User: Which surface of the PqqA binding protein from Pseudomonadota does this nanobody cover?

Target: MGTERCNCIKVRGRVLTALTLQSIPRVSPGFRLQYEPAQECHVLLYPEGMVKLNQTAGEILSRCDGQRSVNEVVAELEQAFSTTGLETDVMAFMTLAKEQLWLSWE

Starting nanobody: QVQLVESGGGLVQPGGSLRLSCVASGFTSNPLVIIAMGWFRQAPGKEREGLSLISMDSSGRTSYSDSVKGRFTISRDNAKNTVYLQMNSLKPEDTAVYYCVAKLTSRFFEVDYWGQGTQVTVSS

In silico complex, binder last:
């Protein structure tokens, strides 16, 4: 039973795009991530409004550029905050962000 | 998708009243939980000003800034995911764009969603 992660396997749609450590997330095309120096936070801008992000959400999303795998994002965050064990929390955030339409991956 | 839509703005004479509404949608089955909703405003050339918040839990606790306390009343209808701002005794200095804000949280994340705003103009 050949299982390729190509378009031909996506007959069932987006349900087949579960998040893994090898996924490469990016901020969704309908949103623009922007840092607001006066408020010292990131915001997501979209046509219907704006989302003001807390520090943790902003730090994760700013690294989701379509060039880093989830594993690489976790590693960078653990280094930046001198900690370990962020994998579960980062992946939970990414799943949540996908449901908000902020984030996508293949 | 999550959306906040304000309505009820417009032109009103000093001393008049307006009632703003904000409908929150896109939160069904959403892992983020709305914990509070409220209103901010921004007058031309000024910083955004927080006006009122209401907790979306069973307490329904409210708070008000000193600038509107006694004149504005926040209320909610949880069945409709809607909050209201009753604005009485309006003054020209209340002229601003009024924004609905929803504070959402999950275990580790807090975010604020902002609507596009509705214009309120208090003028003769």
């Amino acid at each position: 039973m050949g299982t390729e992660r190509c378009n031909c396997i996506k007959v069932r749609g987006r349900v087949l795009t579960a998040l893994t450590l090898q996924s490469i997330p990016r901020v969704s095309p309908g949103f623009r991530l922007q840092y607001e120096p006066a408020q010292e936070c990131h915001v997501l801008l979209y046509p219907e409004g704006m989302v003001k992000l807390n520090q943790t959400a902003g730090e994760i999303l700013s690294r989701c550029d379509g060039q880093r795998s989830v594993n690489e994002v976790v590693a960078e965050l653990e280094q930046a905050f001198s900690t370990t064990g962020l994998e579960t929390d980062v992946m939970a955030f990414m799943t949540l962000a996908k449901e908000q339409l902020w984030l996508s991956w293949e | 998708q999550v959306q906040l839509v304000e309505s009820g703005g417009g032109l009103v004479q000093p001393g008049g009243s307006l009632r703003l509404s904000c409908v929150a949608s896109g939160f069904t089955s959403n892992p983020l939980v709305i914990i509070a909703m409220g209103w901010f405003r921004q007058a031309p050339g000024k910083e955004r000003e927080g006006l009122s918040l209401i907790s979306m839990d069973s307490s329904g606790r409210t708070s008000y800034s000193d600038s509107v306390k006694g004149r504005f009343t926040i209320s909610r209808d949880n069945a409709k995911n809607t909050v209201y701002l009753q604005m009485n005794s309006l003054k020209p200095e209340d002229t601003a764009v009024y924004y609905c804000v929803a504070k959402l949280t999950s275990r580790f994340f807090e975010v604020d969603y902002w609507g596009q705003g509705t214009q309120v103009t208090v003028s003769s």

Reply: It covers the target's strand from Met50 to Lys52, a helical face carrying Asp89, Phe93, Leu96 and Gln100, and nearby Trp102. Numbering is sequential along each chain, not an antibody scheme. All structures and outcomes here are computed predictions, untested by experiment.

User: In the binder, Phe108 rests on target Asp89, and Asp112 pairs backbones with target Lys52. What's the verdict on leucine in place of Phe108 and glutamate in place of Asp112?

Reply: Favourable: predicted binding improves greatly, and this mutant becomes the parent sequence. Leu108 only grazes the target, while Glu112 keeps the backbone bond and also packs against target Lys52. The longer acid may reach that lysine better, though either replacement could be responsible.

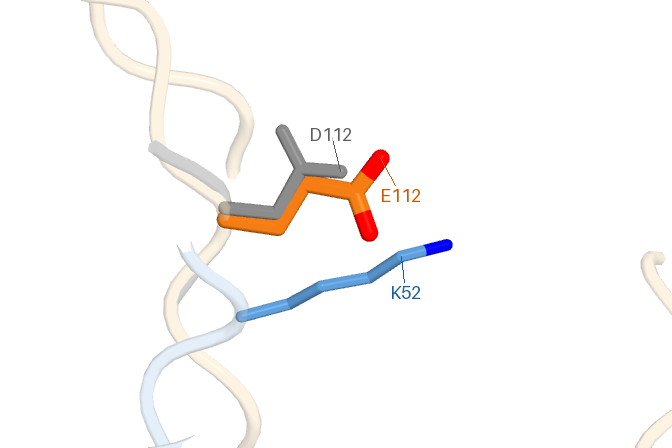
Glutamate in place of Asp112 beside target Lys52, with the old side chain gray, the new orange and the target blue. Dashes in these pictures mark polar contacts in a single prediction; the description keeps to bonds found in a majority of the models.

User: Phe109 touches target Phe93, and Glu112 target Lys52. Is binding less or more avid with tyrosine in place of Phe109 and leucine in place of Glu112?

Reply: Far less avid, by prediction. No reliable pose emerges. Burying a hydroxyl or losing the acid beside the lysine could each be costly.

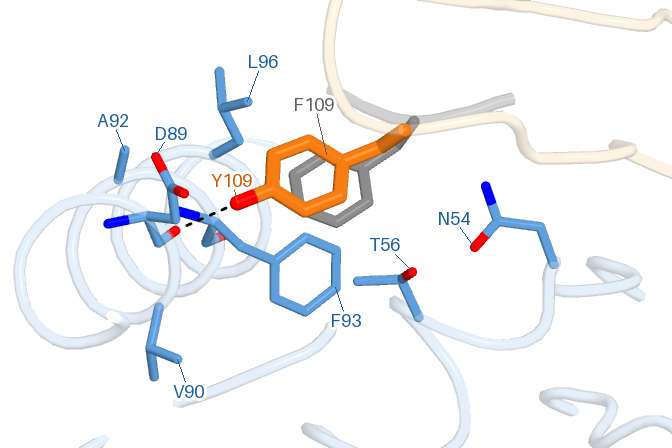
Tyrosine in place of Phe109, with target Asp89, Phe93 and Leu96.

User: Ser58 has no stable contact. True or false: with proline in place of Ser58 and methionine in place of Glu112, target Lys52's partner, binding falls below the parent sequence's.

Reply: True, predicted binding is much weaker. The binder cannot be placed with confidence. Proline may distort CDR2, and methionine offers the lysine no opposite charge.

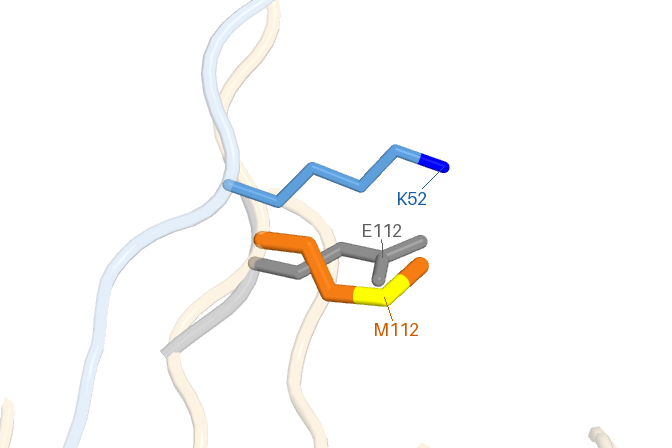
Methionine in place of Glu112, with target Lys52.

User: Leu108 grazes target Asn54, Asp89 and Ala92. What's the verdict on valine in place of Leu108?

Reply: Unfavourable, with weaker predicted binding. Valine makes no lasting contact, probably because it is too short to reach the helix.

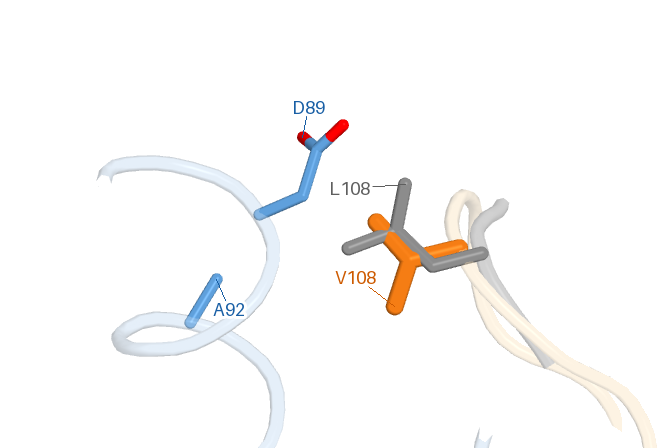
Valine in place of Leu108, with target Asp89 and Ala92.

User: Given Leu108's light contacts and Glu112's hold on target Lys52, is binding less or more avid with phenylalanine in place of Leu108 and asparagine in place of Glu112?

Reply: Much less avid in the model, with no dependable pose. The starting nanobody docks with Phe108 and an acid at 112, so the lost charge is the likelier cause.

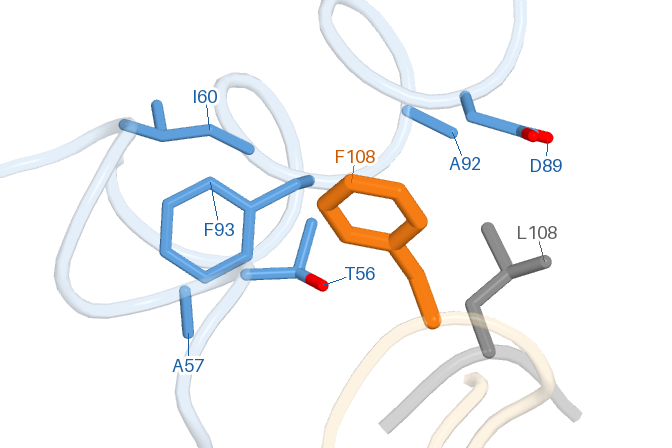
Phenylalanine in place of Leu108, with target Ile60, Asp89 and Phe93.

User: Tyr113 hydrogen-bonds to target Gln100 and Trp102, while Phe109 and Glu112 meet target Phe93 and Lys52. True or false: binding weakens with isoleucine in place of Phe109, lysine in place of Glu112 and methionine in place of Tyr113.

Reply: True, it is expected to bind far less well. The pose is uncertain, but the two lysines may repel, and methionine lacks tyrosine's hydrogen-bonding hydroxyl.

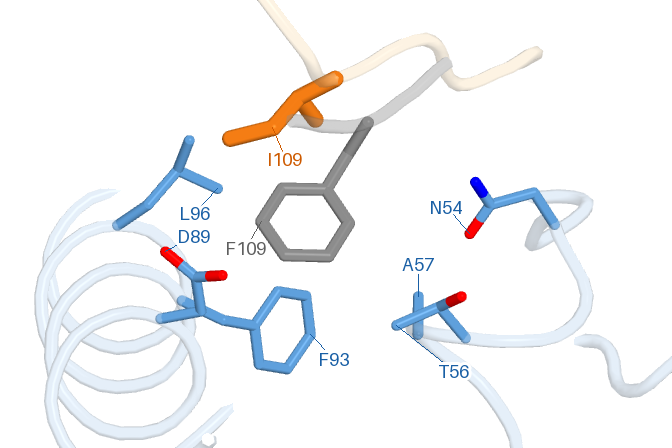
Isoleucine in place of Phe109, overlaid on the parent's pose, with target Phe93 and Leu96.

User: Pro31 touches target Leu96 and Glu99; Leu32, target Leu96, Gln100 and Trp102; Phe109, target Phe93. What's the verdict on glutamate in place of Pro31, phenylalanine in place of Leu32 and leucine in place of Phe109?

Reply: Unfavourable: computed binding weakens. Leu109 still meets target Phe93, but Phe32 retains only target Gln100, which loses its hydrogen bond to binder Asn30. Glu31 sits close to target Glu99, suggesting repulsion.

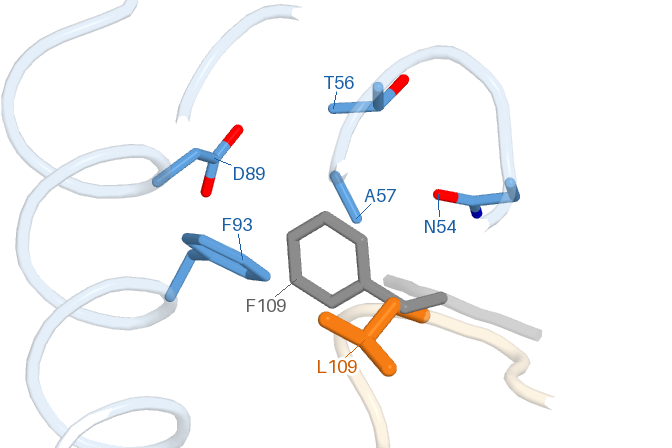
Leucine in place of Phe109, with target Thr56 and Phe93.

User: At those same contacts with target Leu96, Glu99 and Lys52, do leucine in place of Pro31 and arginine in place of Glu112 make binding less or more avid?

Reply: Far less avid, as modelled. No convincing pose forms, plausibly because arginine brings a positive charge up to the lysine.

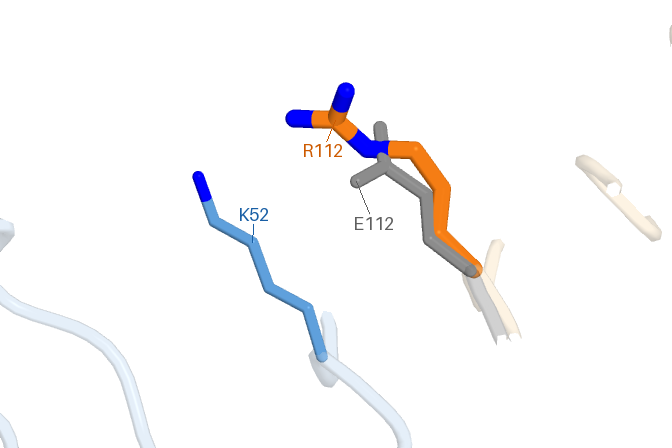
Arginine in place of Glu112, with target Lys52.

User: Leu32 lies against target Leu96, Gln100 and Trp102. True or false: with glycine in place of Leu32, the nanobody no longer binds as well.

Reply: False; predicted binding improves, and this becomes the parent sequence. Gly32 just brushes target Gln100, and some contacts go, including binder Asn30's hydrogen bond. However, binder Gln1 gains target Phe31, Tyr46 and Glu48. A more flexible CDR1 may let the nanobody settle differently.

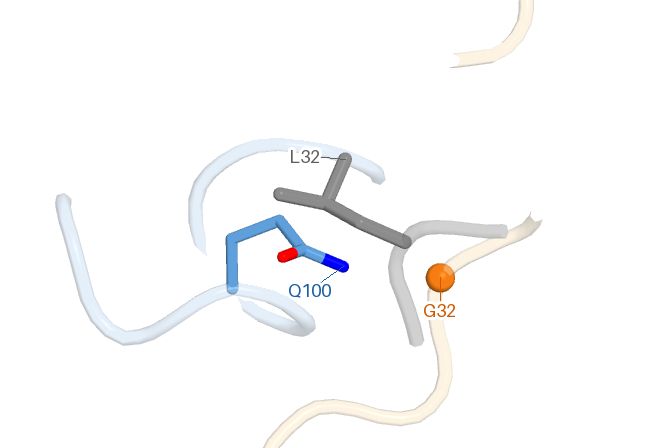
Glycine in place of Leu32 near target Gln100, with the old binder overlaid on the new pose.

User: Val111 contacts target Leu53 and Trp102, and Glu112 target Lys52. What's the verdict on isoleucine in place of Val111 and asparagine in place of Glu112?

Reply: Unfavourable, with much weaker predicted binding. Ile111 adds target Phe93, while Asn112 keeps the backbone bond but stops packing against the lysine. Losing glutamate is the likelier cause, though crowding by isoleucine is possible.

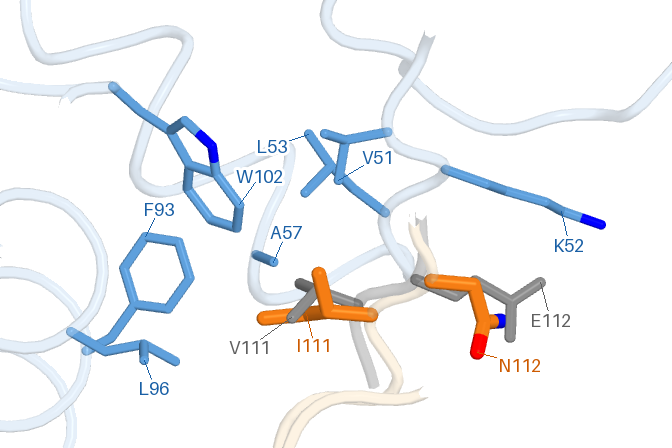
Isoleucine in place of Val111 and asparagine in place of Glu112, with target Lys52, Phe93 and Trp102.

User: Val33 has no persistent contact. Is binding less or more avid with isoleucine in place of Val33?

Reply: About equally avid in the prediction, so the parent sequence stays. Ile33 reaches target Leu96, apparently to little benefit.

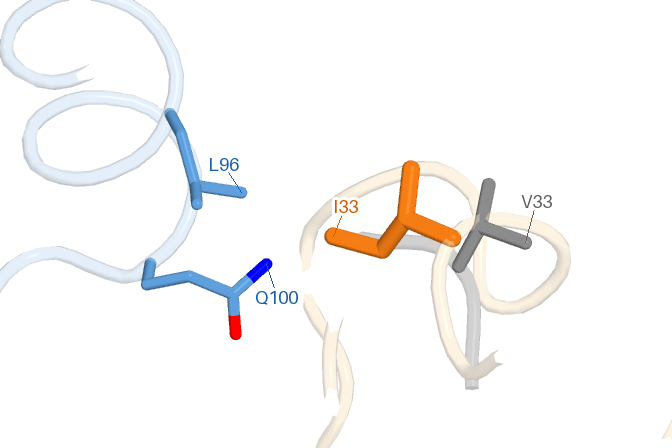
Isoleucine in place of Val33, with target Leu96 and Gln100.

User: Ser29 skims target Glu99 and Leu101; binder Ile34 and Ala36 lack stable contacts. True or false: binding weakens with arginine in place of Ser29, serine in place of Ile34 and serine in place of Ala36.

Reply: False; it is predicted to bind better, and all three carry forward. None contacts the target consistently. Binder Leu108 now packs against target Ala92, Phe93 and Leu96, although it loses a backbone bond to target Asn54, and binder Leu104 and Phe109 shed some packing. The effect is probably indirect, through loop shape.

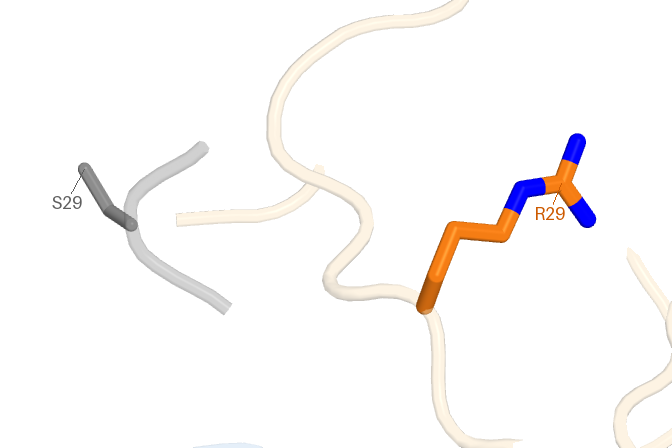
Arginine in place of Ser29, with the old binder overlaid on the new pose and no target residue close enough to draw.

User: Val33 now grazes target Leu96, and Phe109 sits against target Phe93, Leu96 and Trp102. What's the verdict on isoleucine in place of Val33 and methionine in place of Phe109?

Reply: Favourable: modelled binding improves, and both join the parent sequence. Met109 keeps those partners, Ile33 brushes target Leu96 and Gln100, and binder Leu108 leaves target Phe93. Flexible methionine may fit this hydrophobic patch better, since Ile33 alone is neutral, albeit in an earlier parent.

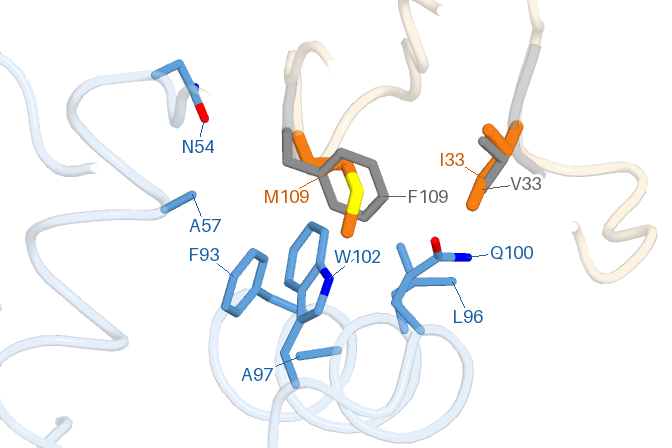
Methionine in place of Phe109 and isoleucine in place of Val33, with target Phe93, Leu96 and Trp102.

User: Val111 touches target Val51, Leu53 and Trp102. Binder Tyr113 packs against target Tyr46, Val51 and Trp102, besides making its hydrogen bonds. Is binding less or more avid with phenylalanine in place of Val111 and methionine in place of Tyr113?

Reply: Much less avid, by prediction. Phe111 adds target Phe93 and Leu96, but Met113 loses target Tyr46 and the hydrogen bonds to target Gln100 and Trp102. Extra hydrophobic contact seemingly cannot repay that, and the new ring may itself crowd the site.

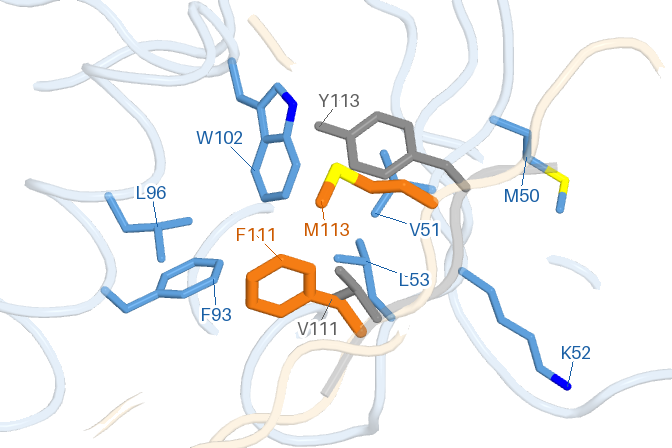
Phenylalanine in place of Val111 and methionine in place of Tyr113, with target Val51, Phe93 and Trp102.

User: Asn30 hydrogen-bonds to target Glu99, Arg107 forms a salt bridge with target Asp89, and Met109 occupies the hydrophobic patch. True or false: binding weakens with leucine in place of Asn30, glutamate in place of Arg107 and leucine in place of Met109.

Reply: True, it binds less well in the model. Both polar links vanish, and Leu109 misses target Leu96. Any of these losses could contribute.

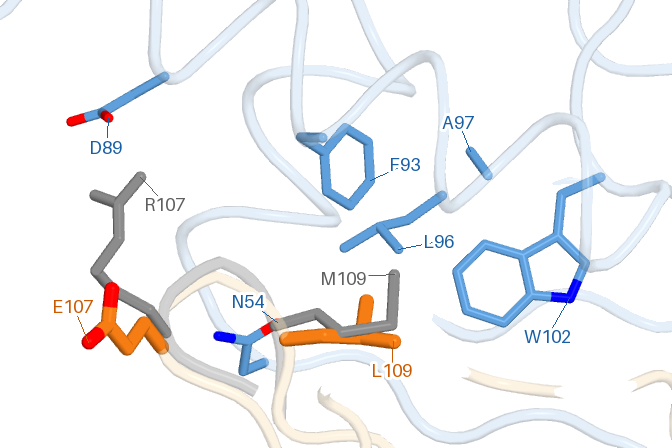
Leucine in place of Met109 and glutamate in place of Arg107, with target Asp89, Phe93 and Leu96.

User: Leu104 lightly touches target Gln100. What's the verdict on phenylalanine in place of Leu104?

Reply: Unfavourable, with weaker computed binding. The ring packs against that glutamine, so the contacts alone don't explain the decline.

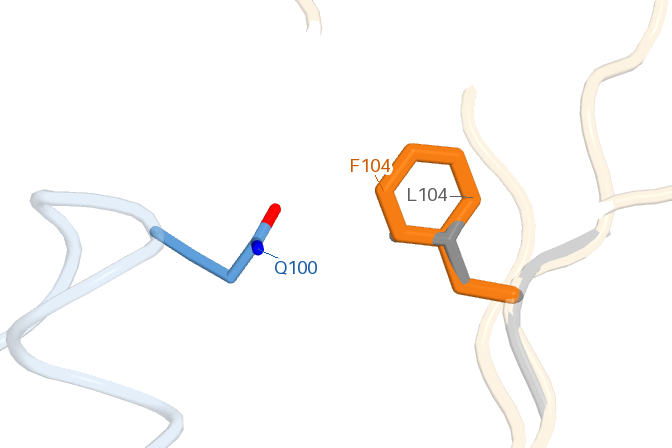
Phenylalanine in place of Leu104 near target Gln100, with the old binder overlaid on the new pose.

User: Which design comes out best?

Reply: The mutant carrying Arg29, Gly32, Ile33, Ser34, Ser36, Leu108, Met109 and Glu112. It has a confidently modelled interface and is predicted to bind far better than the starting nanobody.

Its sequence: QVQLVESGGGLVQPGGSLRLSCVASGFTRNPGISISMGWFRQAPGKEREGLSLISMDSSGRTSYSDSVKGRFTISRDNAKNTVYLQMNSLKPEDTAVYYCVAKLTSRLMEVEYWGQGTQVTVSS

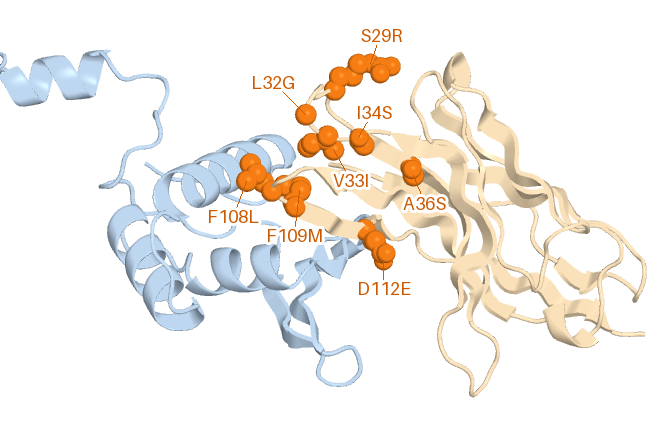
The final complex, target pale blue and binder pale orange, with side chains that differ from the start as orange spheres.

User: What does this target want from a binder?

Reply: The predictions favour an interface led by CDR3, with binder Glu110, Glu112 and framework Trp114 pairing backbones with target Asn54, Lys52 and Met50. They favour glutamate at binder position 112 beside target Lys52, arginine at 107 opposite target Asp89, and tyrosine at 113 bonding to target Gln100 and Trp102. Binder Leu108, Met109 and Val111 suit the hydrophobic surface around target Phe93, Leu96 and Trp102, while CDR1 does better with glycine at 32.

They disfavour valine at binder position 108 and phenylalanine at 104. Mutants that give up Glu112 or Tyr113, or bring like charges together, also fare worse, though each carries other replacements too.